Client: The target is holo-[acyl-carrier-protein] synthase: MATLGIGTTIVECVRIANMIDRHGEQFLLRVYTGSEIDRCVESAQASQMFASRWAAKEATLKAMNCYRQQIMWTDIEVVVDRATGPSISLYGRAQQWAEMHGIETLHVSLAACRTHATAYVVATDED

The starting design is an 89-residue minibinder: MSKKEKLDKEEKELLKFLSKLLSMPEKVLLQVFEITKLSIKELIKILKEKYPNYKKFYKSGKNLIDNEEAQELAIAIKAIFQKYYEKNQ

Folding the sequences together gives this model.
Amino acid sequence: MATLGIGTTIVECVRIANMIDRHGEQFLLRVYTGSEIDRCVESAQASQMFASRWAAKEATLKAMNCYRQQIMWTDIEVVVDRATGPSISLYGRAQQWAEMHGIETLHVSLAACRTHATAYVVATDED
Amino acid sequence: MSKKEKLDKEEKELLKFLSKLLSMPEKVLLQVFEITKLSIKELIKILKEKYPNYKKFYKSGKNLIDNEEAQELAIAIKAIFQKYYEKNQ
């Protein structure tokens, strides 16, 4: 197994909350998938959940070295299973980029507290 | 010997805990340590100095995601990884 890239992002939860307050649905639909929005809006910690997924999308772009490739943020989907943990699903141009560069798996770690959210993404050529 | 077989008991315990805390396979975490040039022993030293109660989460189940204090520790550990990664770029 070889590591092809690593991305990390730390973001203040208030920054994401302010974007949501100022732009509302326009921001949400530009950044998040329908499934992500549905998962986050029902939580008492919605701001943290949006922020951690925002951080994961940016960290994925860094790990794949592809943020200059006009990848839609909705093509990077964060899925959290409480039994198996978080994972990244890719679509569209993000998926095509990963295939071209031999990226088989994106390993993701999410964390958030009241003030900050982080993601750490490791791209590998096998599971 | 495998990379895991070279680790002492405390190092193996931390690696197992980090895998649970960060939701990452141990083999991926070993790659992160290698790439960042941070040793597991050095991380243990940092945790003992700055987060001395970190072992209280060792017996926690899969509810670490909902535990605010555990999440703060996860953020701190990721920040340490990032610091070492940036030093060695």

Where does it sit?

Consultant: It lies across the target's strands and neighbouring loops. Binder helix 2 and the loop before it cover target M1, T3, I6, H107, Y120 and V122, while helix 5 runs along target S109 to R114 and reaches T8. The structures and every rise or fall in binding are computed, with no measurement to confirm them.

Client: The first round is Q82M, in helix 5. What happens?

Consultant: Computed binding goes down. Binder Q82 rests against target T8, and with methionine the model cannot place the binder reliably. A polar side chain may suit the threonine's hydroxyl better.

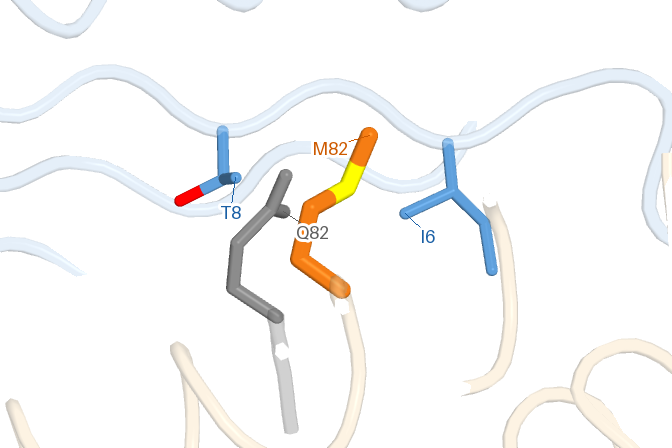
Q82M near target I6 and T8, with the old side chain gray, the new one orange and target residues blue. Each close-up shows one of several predicted models, with close polar atoms joined by dashes; only those that persist from model to model count as bonds in the text.

Client: What about I75L, in the same helix?

Consultant: It is predicted to impair binding. Binder I75 nestles among target A111, A112, C113 and T118, whereas the leucine version has no dependable pose. Both residues are hydrophobic and equal in size, so isoleucine's branching near the backbone probably matters.

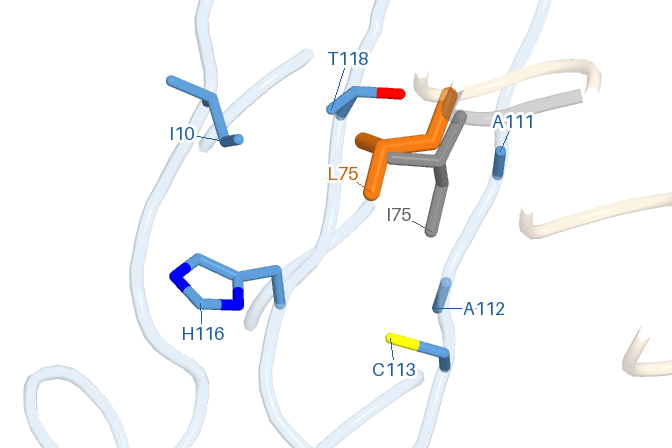
I75L beside target I10, A111, A112, C113, H116 and T118.

Client: And V28M in helix 2, together with F81Y in helix 5?

Consultant: That design is far less likely to bind, by the model. Binder V28 touches target M1, H107 and V122, and binder F81 leans on target Y120. With both enlarged, no convincing complex emerges. Crowding is plausible, but neither edit can be singled out.

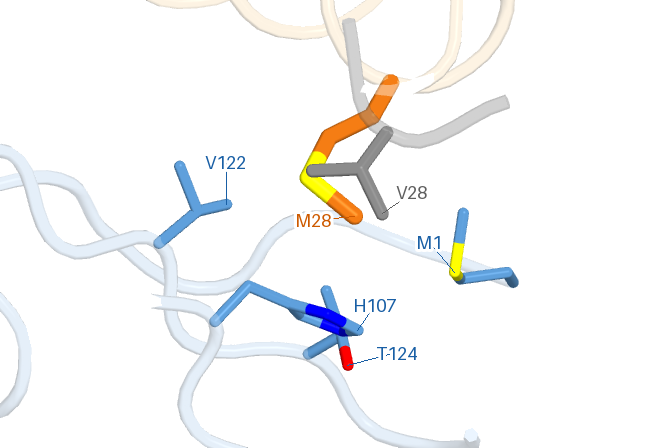
V28M with target M1, H107, V122 and T124.

Client: How does I65E, in a loop, fare with A79M in helix 5?

Consultant: Computed binding goes up, and both edits enter the running best. Position 65 makes no lasting target contact either way. Binder A79 makes none either, but M79 reaches target I10, and binder Q31 now also lies against target M1. The new hydrophobic contact with I10 is a likely contributor, though the edits are not tried separately.

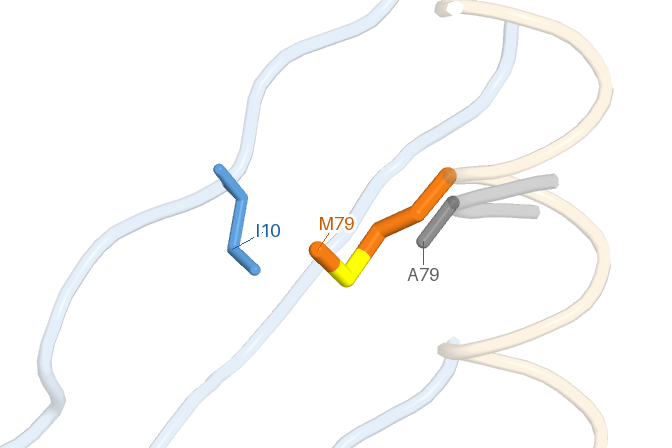
A79M next to target I10.

Client: What does Q31M do in helix 2?

Consultant: It is predicted to diminish binding. Binder Q31 hydrogen-bonds to the backbone of target M1 and T3, and to the T3 side chain. Methionine touches target M1, A2 and T3 but forms none of those bonds, suggesting that packing cannot replace the amide.

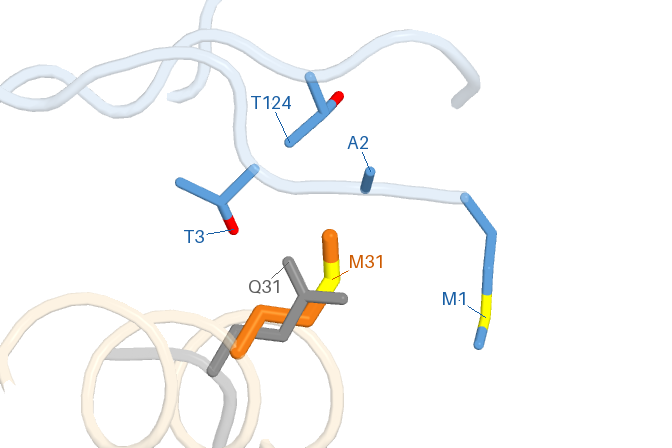
Q31M among target M1, A2, T3 and T124.

Client: And K78R, in helix 5?

Consultant: Computed binding goes down sharply. Binder K78 hydrogen-bonds to the backbone and side chain of target S109 and lies against target Y120. With arginine, the binder's placement becomes uncertain. The charge is unchanged, so the bulkier, longer side chain may simply not fit.

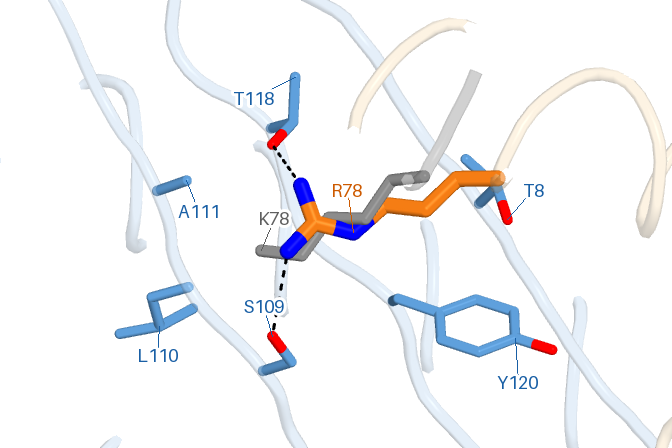
K78R with target T8, S109, L110, A111, T118 and Y120.

Client: Back in helix 2, what about Q31K?

Consultant: It is predicted to impair binding greatly. Lysine keeps the packing and backbone hydrogen bond at target M1 but loses glutamine's contacts with target A2 and T3. It can only donate hydrogen bonds, whereas glutamine also accepts them, which may be what this spot needs.

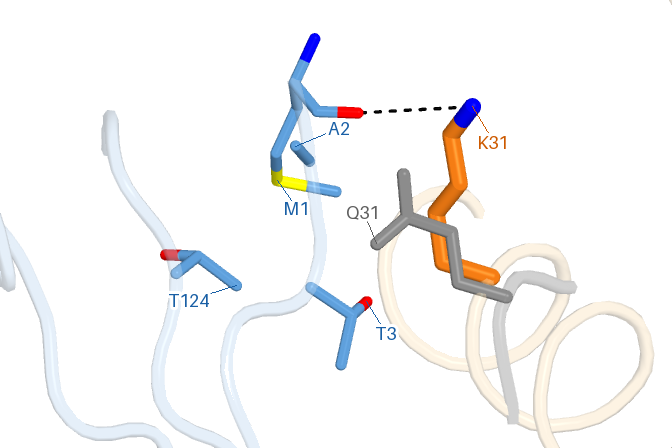
Q31K near target M1, A2, T3 and T124.

Client: The next round pairs V28L with A74L, in helix 5. How does it go?

Consultant: By the model, the design is much less likely to bind. Binder V28 sits against target M1, H107 and V122, while binder A74 just grazes target A111. The two leucines yield no trustworthy pose, and either could be too large.

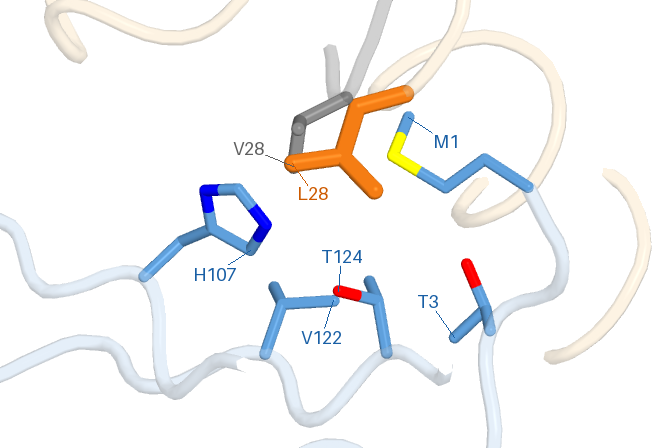
V28L beside target M1, T3, H107, V122 and T124.

Client: What does I75M give?

Consultant: Computed binding goes down steeply. Isoleucine's fit against target A111, A112 and T118 gives way to an unsettled complex. As with leucine, hydrophobicity seems insufficient without the shape.

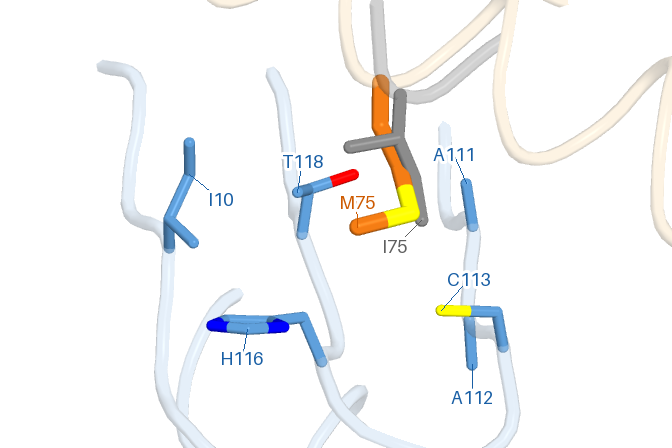
I75M among target I10, A111, A112, C113, H116 and T118.

Client: And L22G, in helix 1?

Consultant: It is predicted to boost binding greatly, and joins the running best. Position 22 keeps its backbone hydrogen bond to target S109. Elsewhere, binder E68 gains packing against target R114, and binder I75 against target H116. Binder M24 lets go of target S109 and Y120, and binder Q71 of target A111. Glycine's backbone freedom may let the binder settle differently, but the contacts do not clearly explain so large a gain.

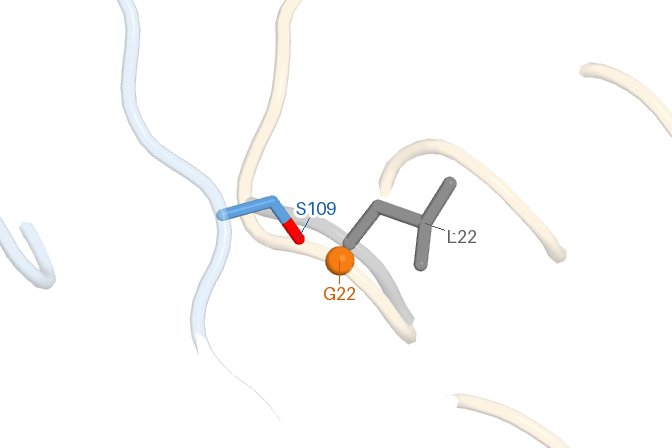
L22G next to target S109.

Client: How about K27Y in helix 2, with Q82E?

Consultant: Computed binding goes down a long way. Tyrosine preserves lysine's contact with target M1 and its hydrogen bond to the backbone of target D127. Binder Q82 by now hydrogen-bonds to target T8, and glutamate keeps only the packing there. Binder V28 also loses target M1. The lost bond or the more negative charge could matter, and the two edits cannot be disentangled.

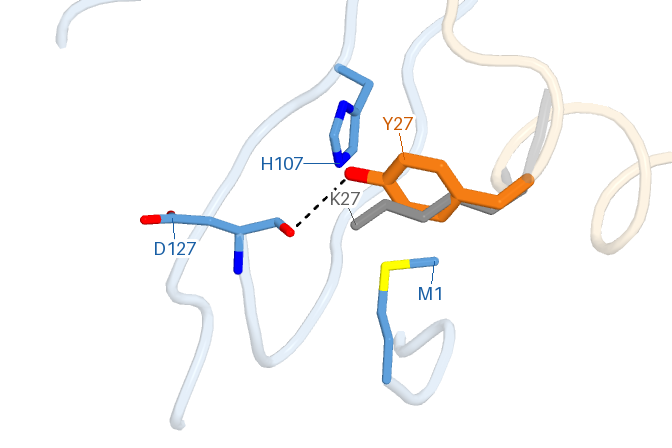
K27Y with target M1, H107 and D127.

Client: What happens with T36Y, in helix 2?

Consultant: The design is less likely to bind, by the model. Threonine merely brushes target Y120, while tyrosine meets target I6 and hydrogen-bonds to target T8. A salt bridge also appears between binder D66 and target R82. However, binder Q31, V32 and E68 lose their packing against target M1, Y120 and R114, respectively, so the large ring may disturb more than it adds.

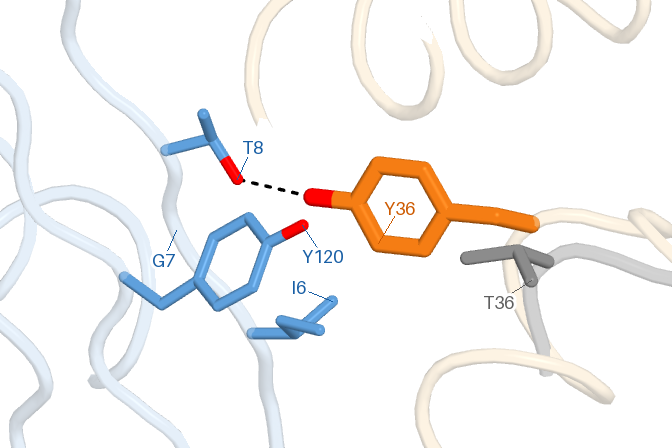
T36Y near target I6, G7, T8 and Y120.

Client: And Q82T?

Consultant: Computed binding is about unchanged, and the running best keeps Q82. Threonine retains the hydrogen bond to target T8 without glutamine's packing, which suggests that the bond matters more than side-chain length.

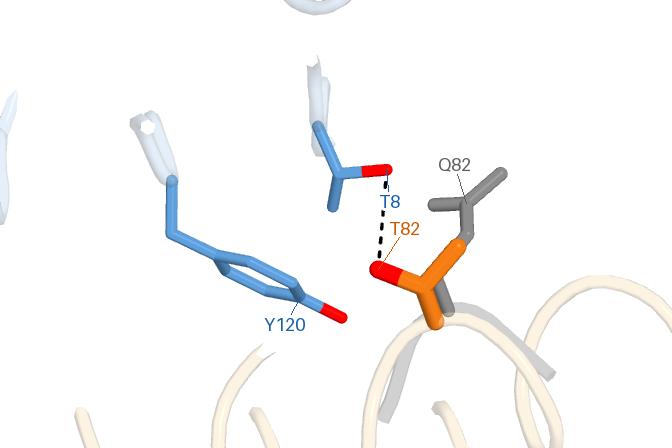
Q82T beside target T8 and Y120.

Client: What about K27W combined with Q31M?

Consultant: The pair is predicted to diminish binding severely. Tryptophan trades lysine's contacts with target M1 and D127 for packing against target H107 and T124. Methionine touches only target T3, and glutamine's hydrogen bonds vanish. Q31M is unfavorable alone in an earlier design, but the share due to K27W is unknown.

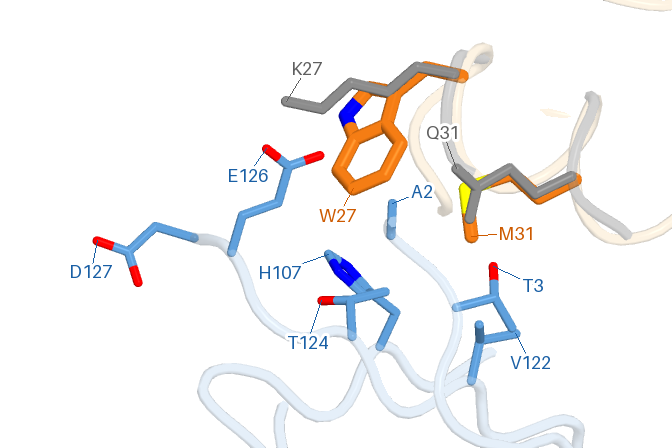
Q31M and K27W with target A2, T3, H107, V122, T124, E126 and D127.

Client: How does S23A, in the loop before helix 2, do with V28H?

Consultant: Computed binding goes down sharply. Position 23 skims target P86 and V108 either way. Histidine adds a hydrogen bond to target H107 but loses valine's contact with target V122. Binder M24 loses V122 too, and binder Q31 loses its bonds to the target backbone. The larger polar ring may displace its neighbours, although S23A could contribute.

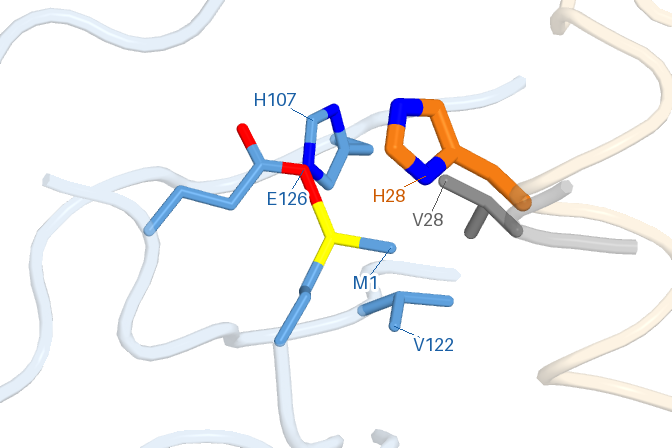
V28H among target M1, H107, V122 and E126.

Client: And E68S, in helix 5?

Consultant: It is predicted to impair binding. Binder E68 lies against target C113 and R114, forming a salt bridge with R114 and a hydrogen bond to its backbone. Serine holds no steady contact, presumably because it is short and uncharged.

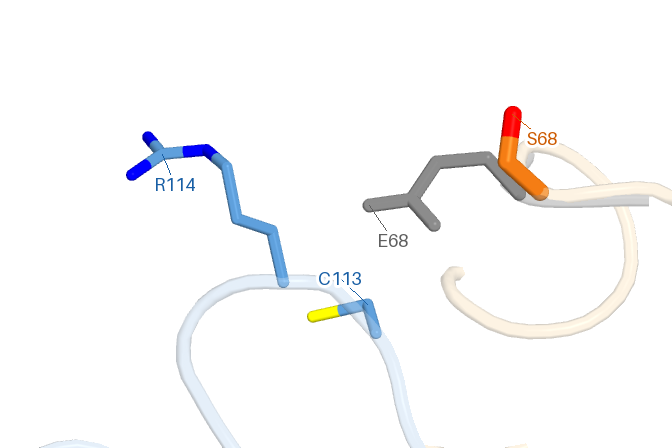
E68S next to target C113 and R114.

Client: What does K78H do?

Consultant: The design is more likely to bind, by the model, and becomes the running best. Histidine keeps lysine's hydrogen bond to target S109 and its packing against target S109 and Y120. It adds a hydrogen bond to target T118 and contact with target L110 and T118, while binder S23 settles against target P86. A compact polar ring seems to suit these strands better than the long side chains of lysine or arginine.

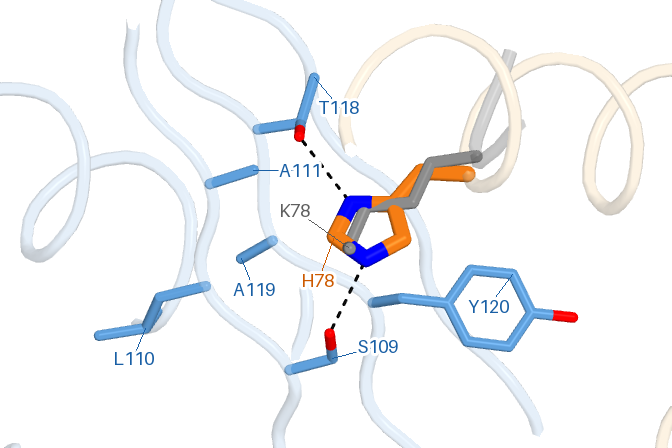
K78H with target S109, L110, A111, T118, A119 and Y120.

Client: And P25H, in the loop before helix 2, with F81D?

Consultant: Computed binding goes down. Proline's faint touch on target H107 disappears with histidine. Aspartate still meets target Y120, as phenylalanine does, and adds a hydrogen bond to it. Yet the hydrogen bonds from binder K27 to target D127 and from binder Q82 to target T8 are lost. Those losses may outweigh the gain, and either edit could be responsible.

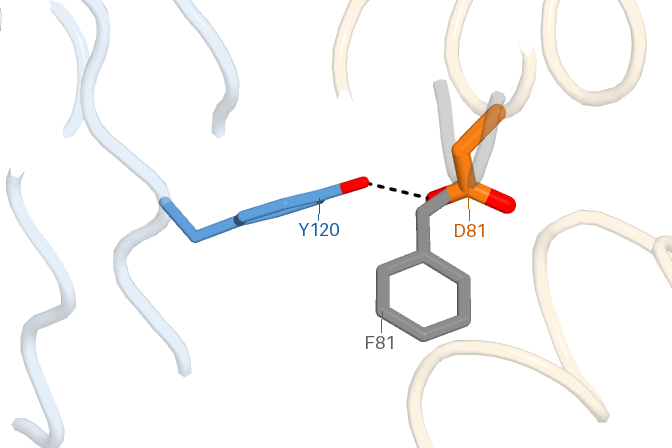
F81D beside target Y120.

Client: Which design is best overall?

Consultant: The one carrying L22G, I65E, K78H and A79M. Its computed binding is far above that of the starting design, and its interface is predicted with confidence. Its sequence is: MSKKEKLDKEEKELLKFLSKLGSMPEKVLLQVFEITKLSIKELIKILKEKYPNYKKFYKSGKNLEDNEEAQELAIAIHMIFQKYYEKNQ

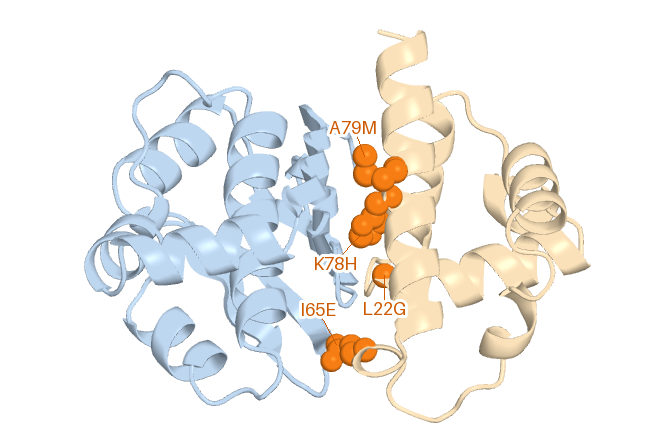
The whole final complex, with the target pale blue, the binder pale orange and the side chains that differ from the start as orange spheres.

Client: So what does this target want from a binder?

Consultant: The predictions favor closely fitted hydrophobic side chains surrounded by specific hydrogen bonds. In helix 5, that means branched I75 against target A111 to C113, compact polar H78 between target S109 and T118, and acidic E68 at target R114. Position 82 does best with a neutral hydrogen-bonding partner for target T8, either glutamine or threonine. Binder M79 against target I10 and binder F81 against target Y120 also appear useful, though that evidence comes from paired edits.

In helix 2, the predictions favor the amide of Q31 for target M1 and T3 and, again from paired edits, small hydrophobic V28 against target H107 and V122. In helix 1 they strongly prefer glycine to leucine at position 22, where the contact is a backbone hydrogen bond.

They argue against reshaping binder I75, enlarging V28 or T36, placing arginine at 78, and removing the polar contacts of Q31 or E68. A new contact tends to bring no predicted benefit when established ones are lost around it.